# Mutating a minibinder against a putative nickel-responsive regulator

Target, a putative nickel-responsive regulator from Myxococcota: MNDPLVRFGVAMESSLLEQFDALVEARGGTRSEALRDLARAAVTRAQVEKGVEAVATLTLIYDHHVRDLTEKLTEVQHELGDAVRSTLHIHLDHDKCLEIVVMHGRSDVLQAQADRILAMKGVLHGALELFAHGGRRSPAHSHSHGSHPHSHAVILPPPAKRAPVKRARNKPGH

Starting minibinder, 64 residues: GILIPIEGVTLEIVRLSDEELRVRISYRDGDWAFAKTVILPASSIITLNPLYEGEVTRVDIEVN

Predicted complex (target, then binder):
Amino acid sequence: MNDPLVRFGVAMESSLLEQFDALVEARGGTRSEALRDLARAAVTRAQVEKGVEAVATLTLIYDHHVRDLTEKLTEVQHELGDAVRSTLHIHLDHDKCLEIVVMHGRSDVLQAQADRILAMKGVLHGALELFAHGGRRSPAHSHSHGSHPHSHAVILPPPAKRAPVKRARNKPGH
Amino acid sequence: GILIPIEGVTLEIVRLSDEELRVRISYRDGDWAFAKTVILPASSIITLNPLYEGEVTRVDIEVN
């Protein structure tokens, strides 16, 4: 790496700095390291907003009895087309479903459609996680009508080549 | 446990108890990778809708 560090000064309200220093101390590290991490995150977020290739998960919990919600969710996923790589659908109980949508596409497109889904009536909790090239996690966008699910990105080794076969039914997409 | 690999997406399901399942969904395509784990009630009904050969398909999963 041939990008040298540059020193500069920062002015900050004293009460804000006290709160920031307490956070830095609680997590470990230095004030400078924390500021660099925040700046790096802001730069990454700006890149995601302009559009880059990204992989993402959209996680939602929703009330599947809400009128037209399931149809609207299907329409947005259909509009995303091949960007949707898989959808995991889970009936949690009589009223609620959890859905995890695995996507690969342009970050600005993924973000826009995720924001549309997260704003729908009947979506109780939800979060989008974006991962830019190289496996780095980008800031997540969350929307909730109560509480937020928490999620993390993990790099896994390739799975085993064999899978136990369970009952399967093919169903064409829209 | 159950392991279902389809076109870069892997679903792993492990029964933790009479009441809980651990479900892990992961994705790999070259250098792109992630994984997500959720703990679900054992009564959950799970469907995977992978993109396979250009078409979205449906895989219903029975955990017993």
């Amino acid at each position: 790496m041939n990008d040298p560090l540059v020193r500069f000064g920062v002015a900050m309200e004293s009460s804000l700095l006290e709160q920031f220093d307490a956070l830095v101390e609680a997590r470990g590290g230095t004030r400078s390291e924390a500021l660099r991490d925040l700046a790096r995150a802001a730069v990454t977020r700006a890149q995601v907003e302009k559009g880059v290739e990204a992989v993402a998960t959209l996680t939602l919990i929703y009330d599947h009895h809400v009128r037209d919600l399931t149809e609207k969710l299907t329409e947005v996923q259909h509009e995303l087309g091949d960007a949707v790589r898989s959808t995991l659908h889970i009936h949690l109980d009589h009223d609620k479903c959890l859905e995890i949508v695995v996507m690969h596409g342009r970050s600005d497109v993924l973000q826009a459609q995720a924001d549309r889904i997260l704003a729908m009536k009947g979506v109780l909790h939800g979060a989008l996680e974006l991962f830019a090239h190289g496996g780095r996690r980008s800031p997540a966008h969350s929307h909730s009508h109560g509480s937020h699910p928490h999620s993390h990105a993990v790099i896994l080794p390739p799975p085993a080549k064999r899978a136990p076969v369970k009952r399967a039914r093919n169903k064409p997409g829209h | 446990g159950i392991l279902i690999p389809i076109e870069g997406v892997t679903l792993e399901i492990v029964r933790l108890s009479d009441e809980e399942l651990r479900v892990r969904i992961s994705y790999r395509d070259g250098d792109w990778a992630f994984a997500k784990t959720v703990i679900l009630p054992a009564s959950s009904i799970i469907t995977l809708n992978p993109l396979y050969e250009g078409e979205v398909t449906r895989v219903d999963i029975e955990v017993n």

The site lies mostly on the target's β-strands. Binder strand 5 pairs with an edge strand through backbone hydrogen bonds to target R85, T87, H89 and H91. Binder strands 2 to 4 cover the adjoining sheet, including target V55, L88, I90, I100, V102 and F131, and binder K36 forms a salt bridge with target E129.

All structures and binding changes here are computed, not measured. Each step mutates the reference, the best design so far, beginning with the starting sequence.

## Step 1: T47V

Against the target, T47V makes for a worse predicted binder. Binder T47, on strand 5, pairs its backbone with target H89. Valine keeps the branched shape but lacks the hydroxyl, so polarity may matter here. The variant cannot be placed reliably, leaving its contacts unknown.

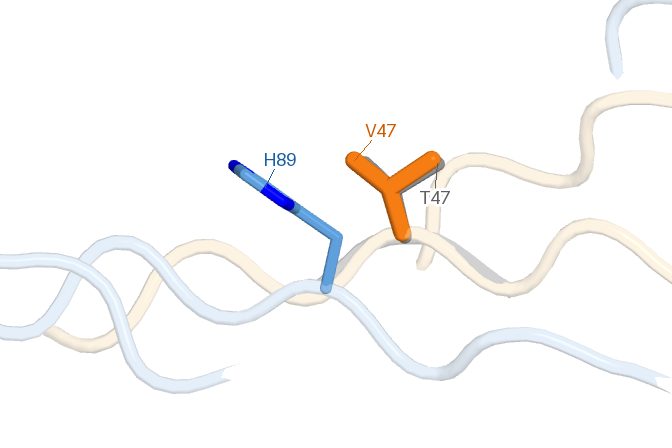
T47V laid onto the reference pose near target H89, with the old side chain gray, the new one orange and target residues blue. Dashes in these pictures mark polar contacts in a single prediction; some don't hold up in repeat predictions, and the text doesn't count them.

## Step 2: D60P

Computed scoring places D60P below the reference. Binder D60, on strand 6, has no stable target contact, and the variant's binding mode is uncertain. Proline removes a backbone NH and may disturb the strand itself.

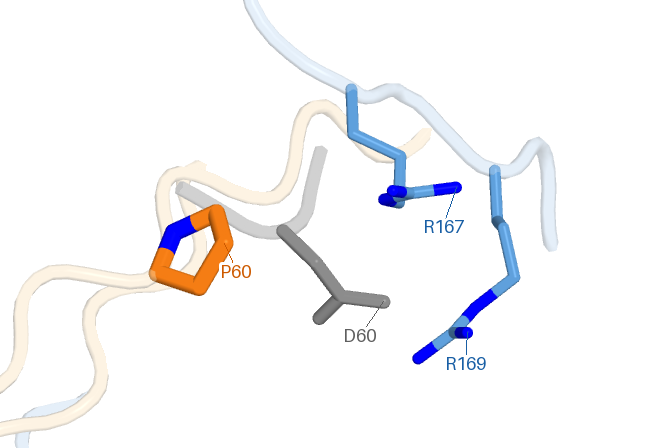
D60P laid onto the reference pose, with target R167 and R169.

## Step 3: F34Y/L51Y/D60N

The F34Y/L51Y/D60N variant is predicted to be a weaker binder than the reference. Binder F34, on strand 4, rests against target V55, T57, V102 and F131, a largely nonpolar patch that may not suit an added hydroxyl. Binder L51, on strand 5, contacts target D82 and R85, while D60 has no steady partner. No dependable complex emerges, and no single mutation can be blamed.

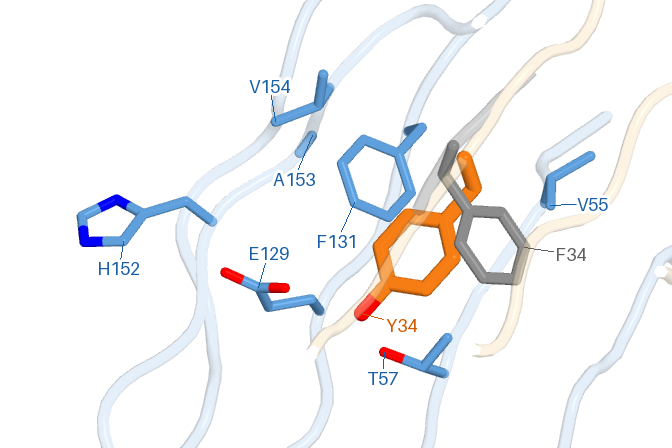
F34Y laid onto the reference pose, with target V55, T57, E129 and F131 among the residues drawn.

## Step 4: L51F

With L51F, predicted binding goes down. Binder L51 lies against target D82 and R85 and makes a backbone hydrogen bond with R85. The variant's placement is unresolved, but a rigid ring may fit this end of the strand pairing less well than leucine.

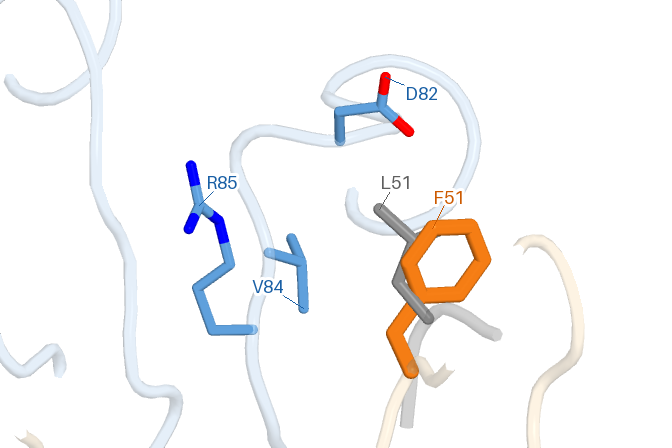
L51F beside target D82, V84 and R85.

## Step 5: T47Y

The modelled T47Y complex binds less tightly than the reference. The backbone pairing of binder position 47 with target H89 can no longer be confirmed. Tyrosine carries a hydroxyl, but on a large ring, so threonine's advantage may lie in being both small and polar.

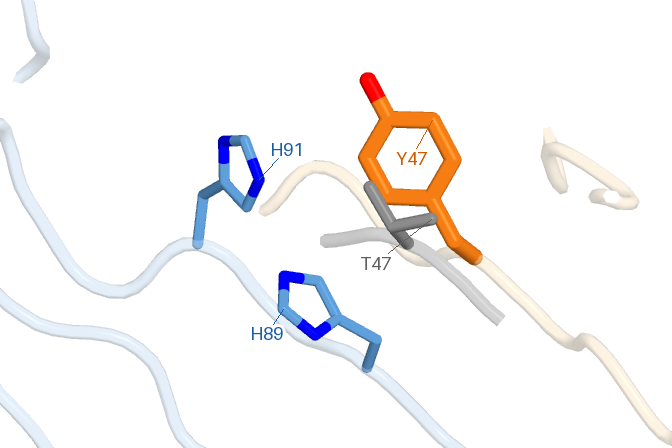
T47Y beside target H89 and H91.

## Step 6: S44I

S44I makes for a far worse predicted binder. Binder S44, in the loop before strand 5, only grazes target I90, H91 and L92, and the variant has no clear docking arrangement. A bulky, branched side chain may be hard to accommodate as the chain enters the paired strand.

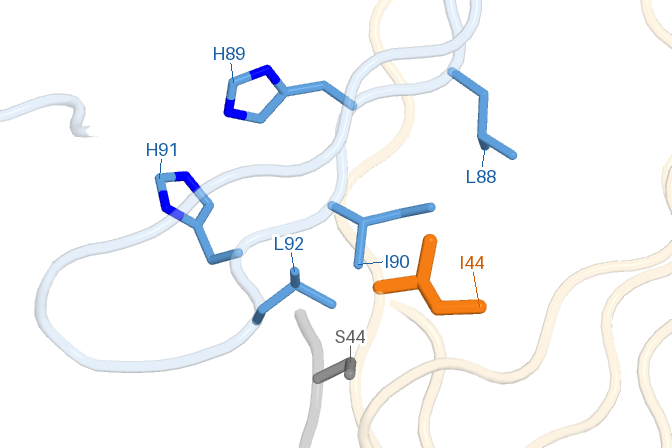
S44I laid onto the reference pose, with target L88 through L92.

## Step 7: G54R

The calculation puts G54R below the reference. Binder G54 sits in a loop without lasting target contact, and the variant's contacts are undetermined. The loop may need a backbone conformation that glycine adopts more easily than arginine.

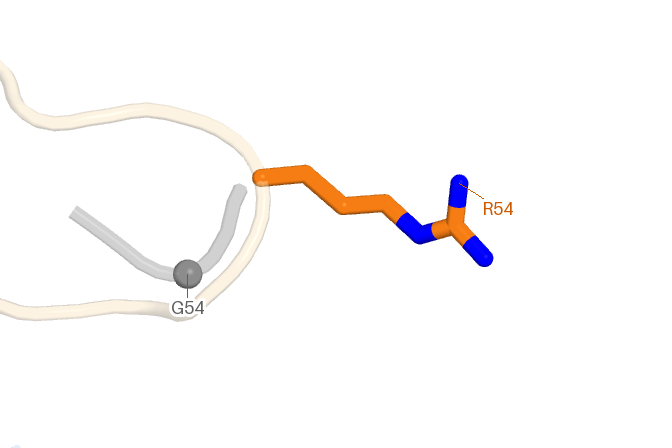
G54R laid onto the reference pose, with no target residue close enough to draw.

## Step 8: T47F

The T47F variant is expected to be a much weaker binder than the reference. Its complex is too uncertain to show whether the backbone still pairs with target H89. Valine, tyrosine and phenylalanine all lose at binder position 47, consistent with a preference for a small polar residue. The starting design remains the reference.

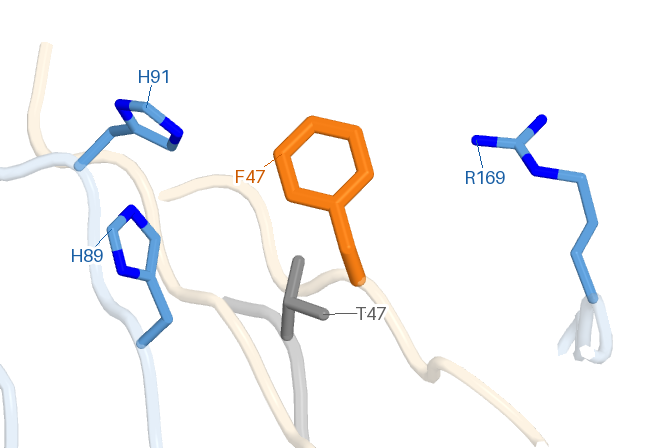
T47F laid onto the reference pose, with target H89, H91 and R169.

## Step 9: L3T

With L3T, predicted binding goes up. Binder position 3, on strand 1, has no persistent target contact as either leucine or threonine. The binder shifts, however, and its D29 gains a contact with target H104, so the benefit of the smaller, more polar residue is probably indirect. L3T becomes the reference.

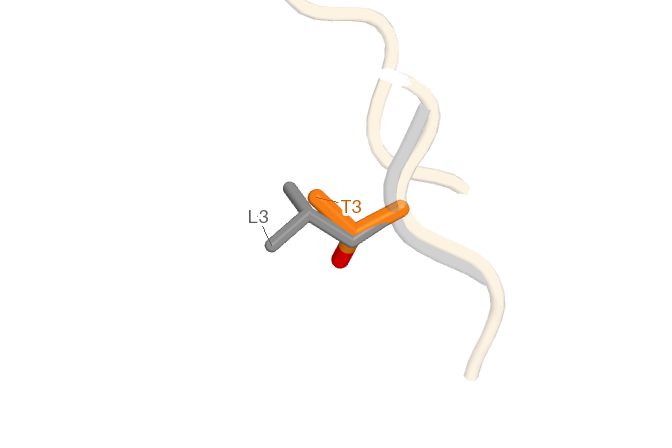
L3T with the old binder laid onto the new pose, and no target residue close enough to draw.

## Step 10: R58M

The R58M complex is predicted to bind far less tightly than the reference. Binder R58, on strand 6, only brushes target R169 and K171, and the variant cannot be positioned with confidence. Methionine removes a charge, but these faint contacts do not explain so large a loss.

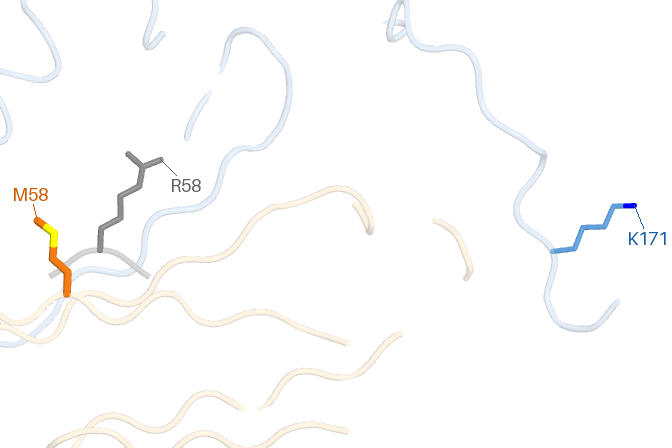
R58M beside target K171.

## Step 11: I45K

I45K makes for an essentially unchanged binder in the prediction. Although the binder shifts, both residues at this strand 5 position lie against target H91 and hydrogen-bond to its backbone. Lysine's long aliphatic stem plausibly stands in for isoleucine. The mutation is not carried forward from this step.

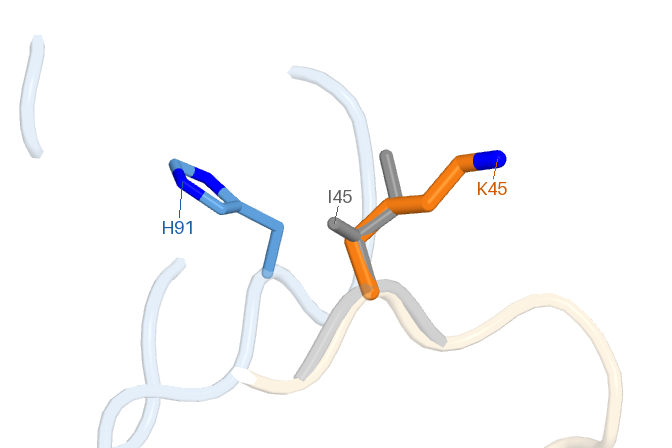
I45K beside target H91, with the old binder laid onto the new pose.

## Step 12: D18E/D60Y/I61W

Computed scoring places D18E/D60Y/I61W far below the reference. Binder D18, in a loop, and I61, on strand 6, lack stable target contacts, while D60 now skims target R167, A168 and R169. The variant's binding mode is unclear. Two adjacent aromatics might disrupt strand 6, though the three effects cannot be separated.

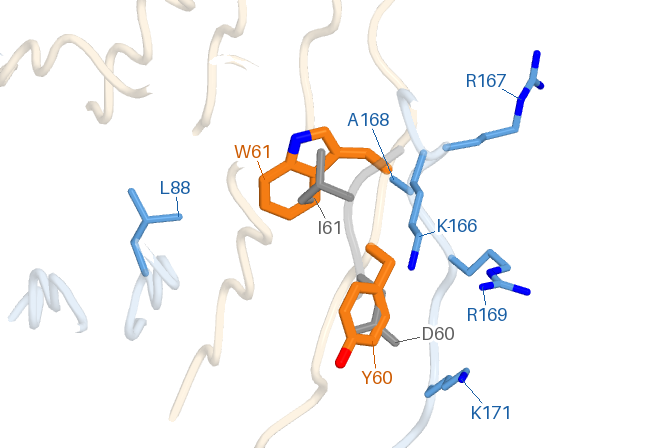
D60Y and I61W laid onto the reference pose, with target L88, K166 through R169, and K171.

## Step 13: L51Y

The L51Y variant is a much weaker predicted binder than the reference. Binder L51 contacts target D82 and pairs with R85, whereas tyrosine gives no trustworthy complex. Together with L51F, this suggests that aromatic rings are poorly suited to this end of strand 5.

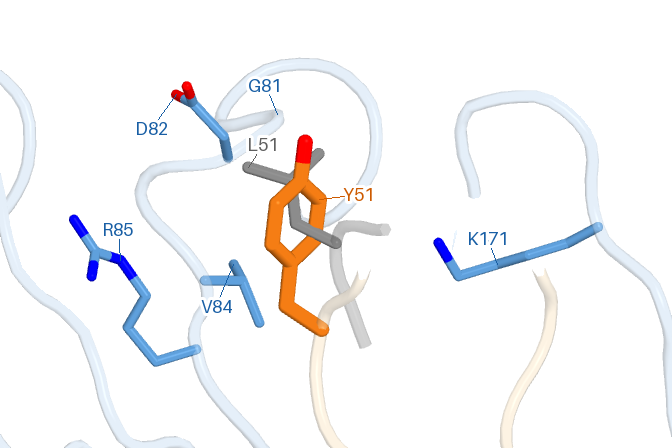
L51Y with target G81, D82, V84, R85 and K171.

## Step 14: I39F

With I39F, predicted binding stays about the same. Binder I39, on strand 4, has only glancing contact with target V154 and L156. The binder shifts and phenylalanine finds no regular partner, suggesting that this side chain adds little to the interface. The reference keeps I39.

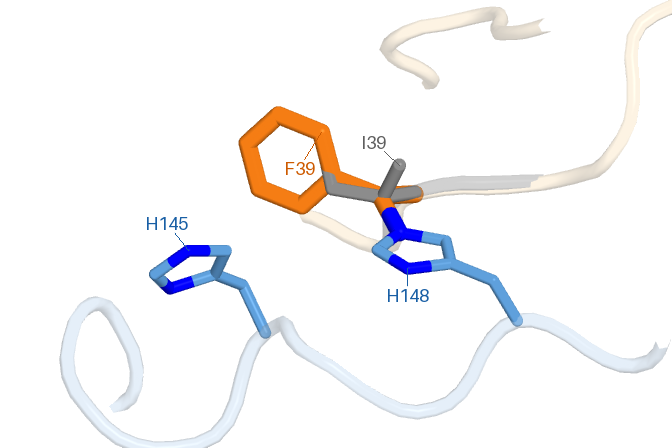
I39F with target H145 and H148, the old binder laid onto the new pose.

## Step 15: L48F/V59R/V63S

The modelled L48F/V59R/V63S complex binds far less tightly than the reference. Binder L48, on strand 5, sits against target L88, while V59 on strand 6 and V63 in the terminal loop have no steady partners. The new contacts are unresolved. Crowding at target L88 or loss of valines that support the binder's fold could each contribute.

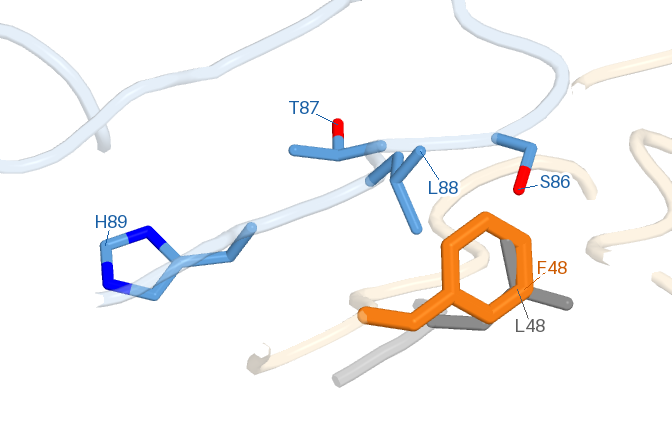
L48F laid onto the reference pose, with target S86 through H89.

## Step 16: V56N

V56N makes for a far worse predicted binder. Binder V56, on strand 6, makes only marginal contact with target G173, and the variant has no reliable placement. Asparagine favors strands less than valine does, so the cost may arise within the binder.

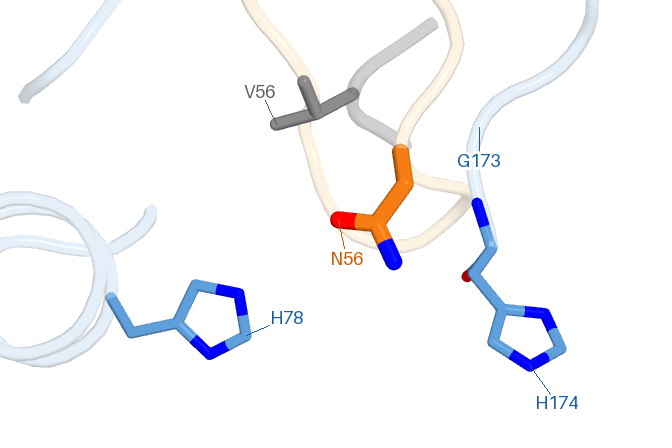
V56N laid onto the reference pose, with target H78, G173 and H174.

## Step 17: L40I

The calculation places L40I above the reference. Binder L40, on strand 4, contacts target I90, and isoleucine keeps that contact while also reaching L92. The binder shifts, and its K36 gains a contact with target T59. The β-branched side chain may suit both the strand and this hydrophobic patch. L3T/L40I becomes the reference.

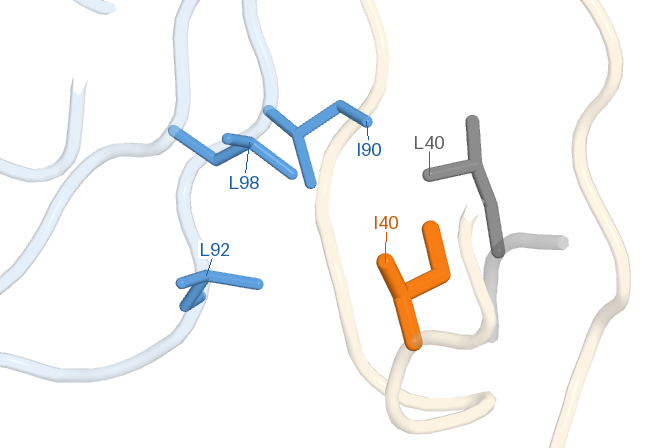
L40I with target I90, L92 and L98.

## Step 18: F34A/I45K/P50V

The F34A/I45K/P50V variant is predicted to be a much stronger binder than the reference. On strand 4, binder A34 keeps contact with target V55 and F131 but gives up T57 and V102. On strand 5, K45 retains the backbone pairing with target H91, and V50, like the proline before it, only grazes target R85 and S86.

As the binder shifts, its N49 gains hydrogen bonds to target S86 and T87. Binder W32 loses contact with target A54, and binder L51 with target D82. A smaller residue at 34 may let the sheets settle differently, and replacing proline may regularize strand 5. Neither change is tested alone, and I45K is neutral in an earlier background, so the credit belongs to the set. All three are kept.

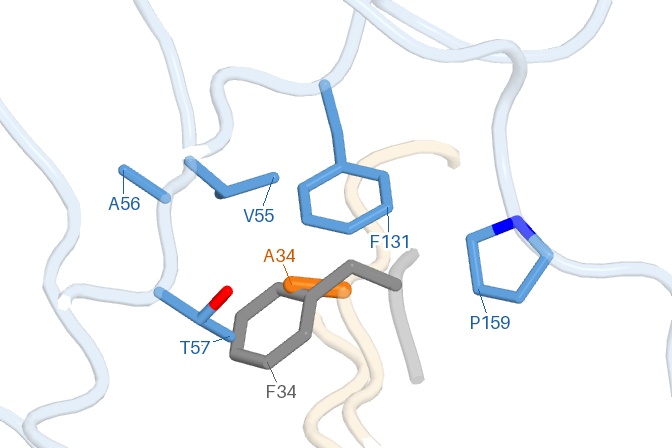
F34A with target V55, A56, T57, F131 and P159, the old binder laid onto the new pose.

## Final design: L3T/F34A/L40I/I45K/P50V

The best design overall has a confidently modelled interface and is predicted to bind far better than the start.

Final sequence: GITIPIEGVTLEIVRLSDEELRVRISYRDGDWAAAKTVIIPASSKITLNVLYEGEVTRVDIEVN

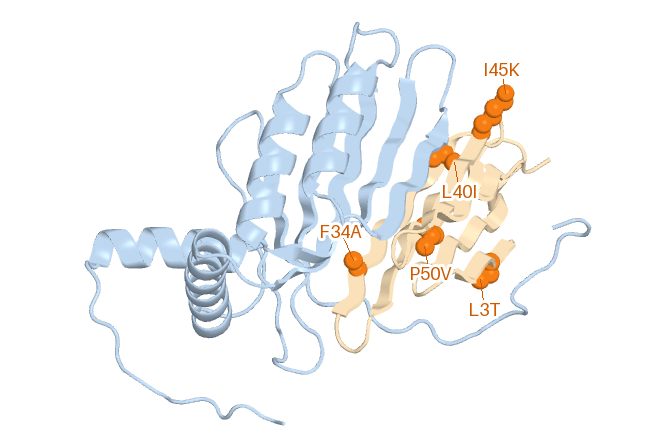
The final complex, with the target pale blue, the binder pale orange and side chains that differ from the start as orange spheres.

## What this target wants from a binder

The predictions favor a binder that extends the target's sheet, with binder positions 45, 47, 49 and 51 pairing with the backbones of target H91, H89, T87 and R85. Side chains still matter along this strand: small, polar threonine is preferred at 47 and leucine over aromatics at 51, while 45 accepts isoleucine or lysine.

Beside that edge, the models favor aliphatic packing. Binder L11, I25 and L48 cover target L88, binder V38 meets L98 and I100, and binder I40 and I46 meet I90, with isoleucine preferred to leucine at 40. The binder's aromatic Y27 and W32 lie against target V55 and H104, and its K36 supplies a positive charge for target E129, although these three are never varied. Alanine at 34 and valine at 50 are favored in combination with K45, and threonine at 3 appears to help indirectly.

The predictions argue against aromatics at binder positions 47 and 51, valine at 47 and isoleucine at 44. They also disfavor G54R, V56N, R58M and D60P, so a binder residue with little target contact is not necessarily free to change.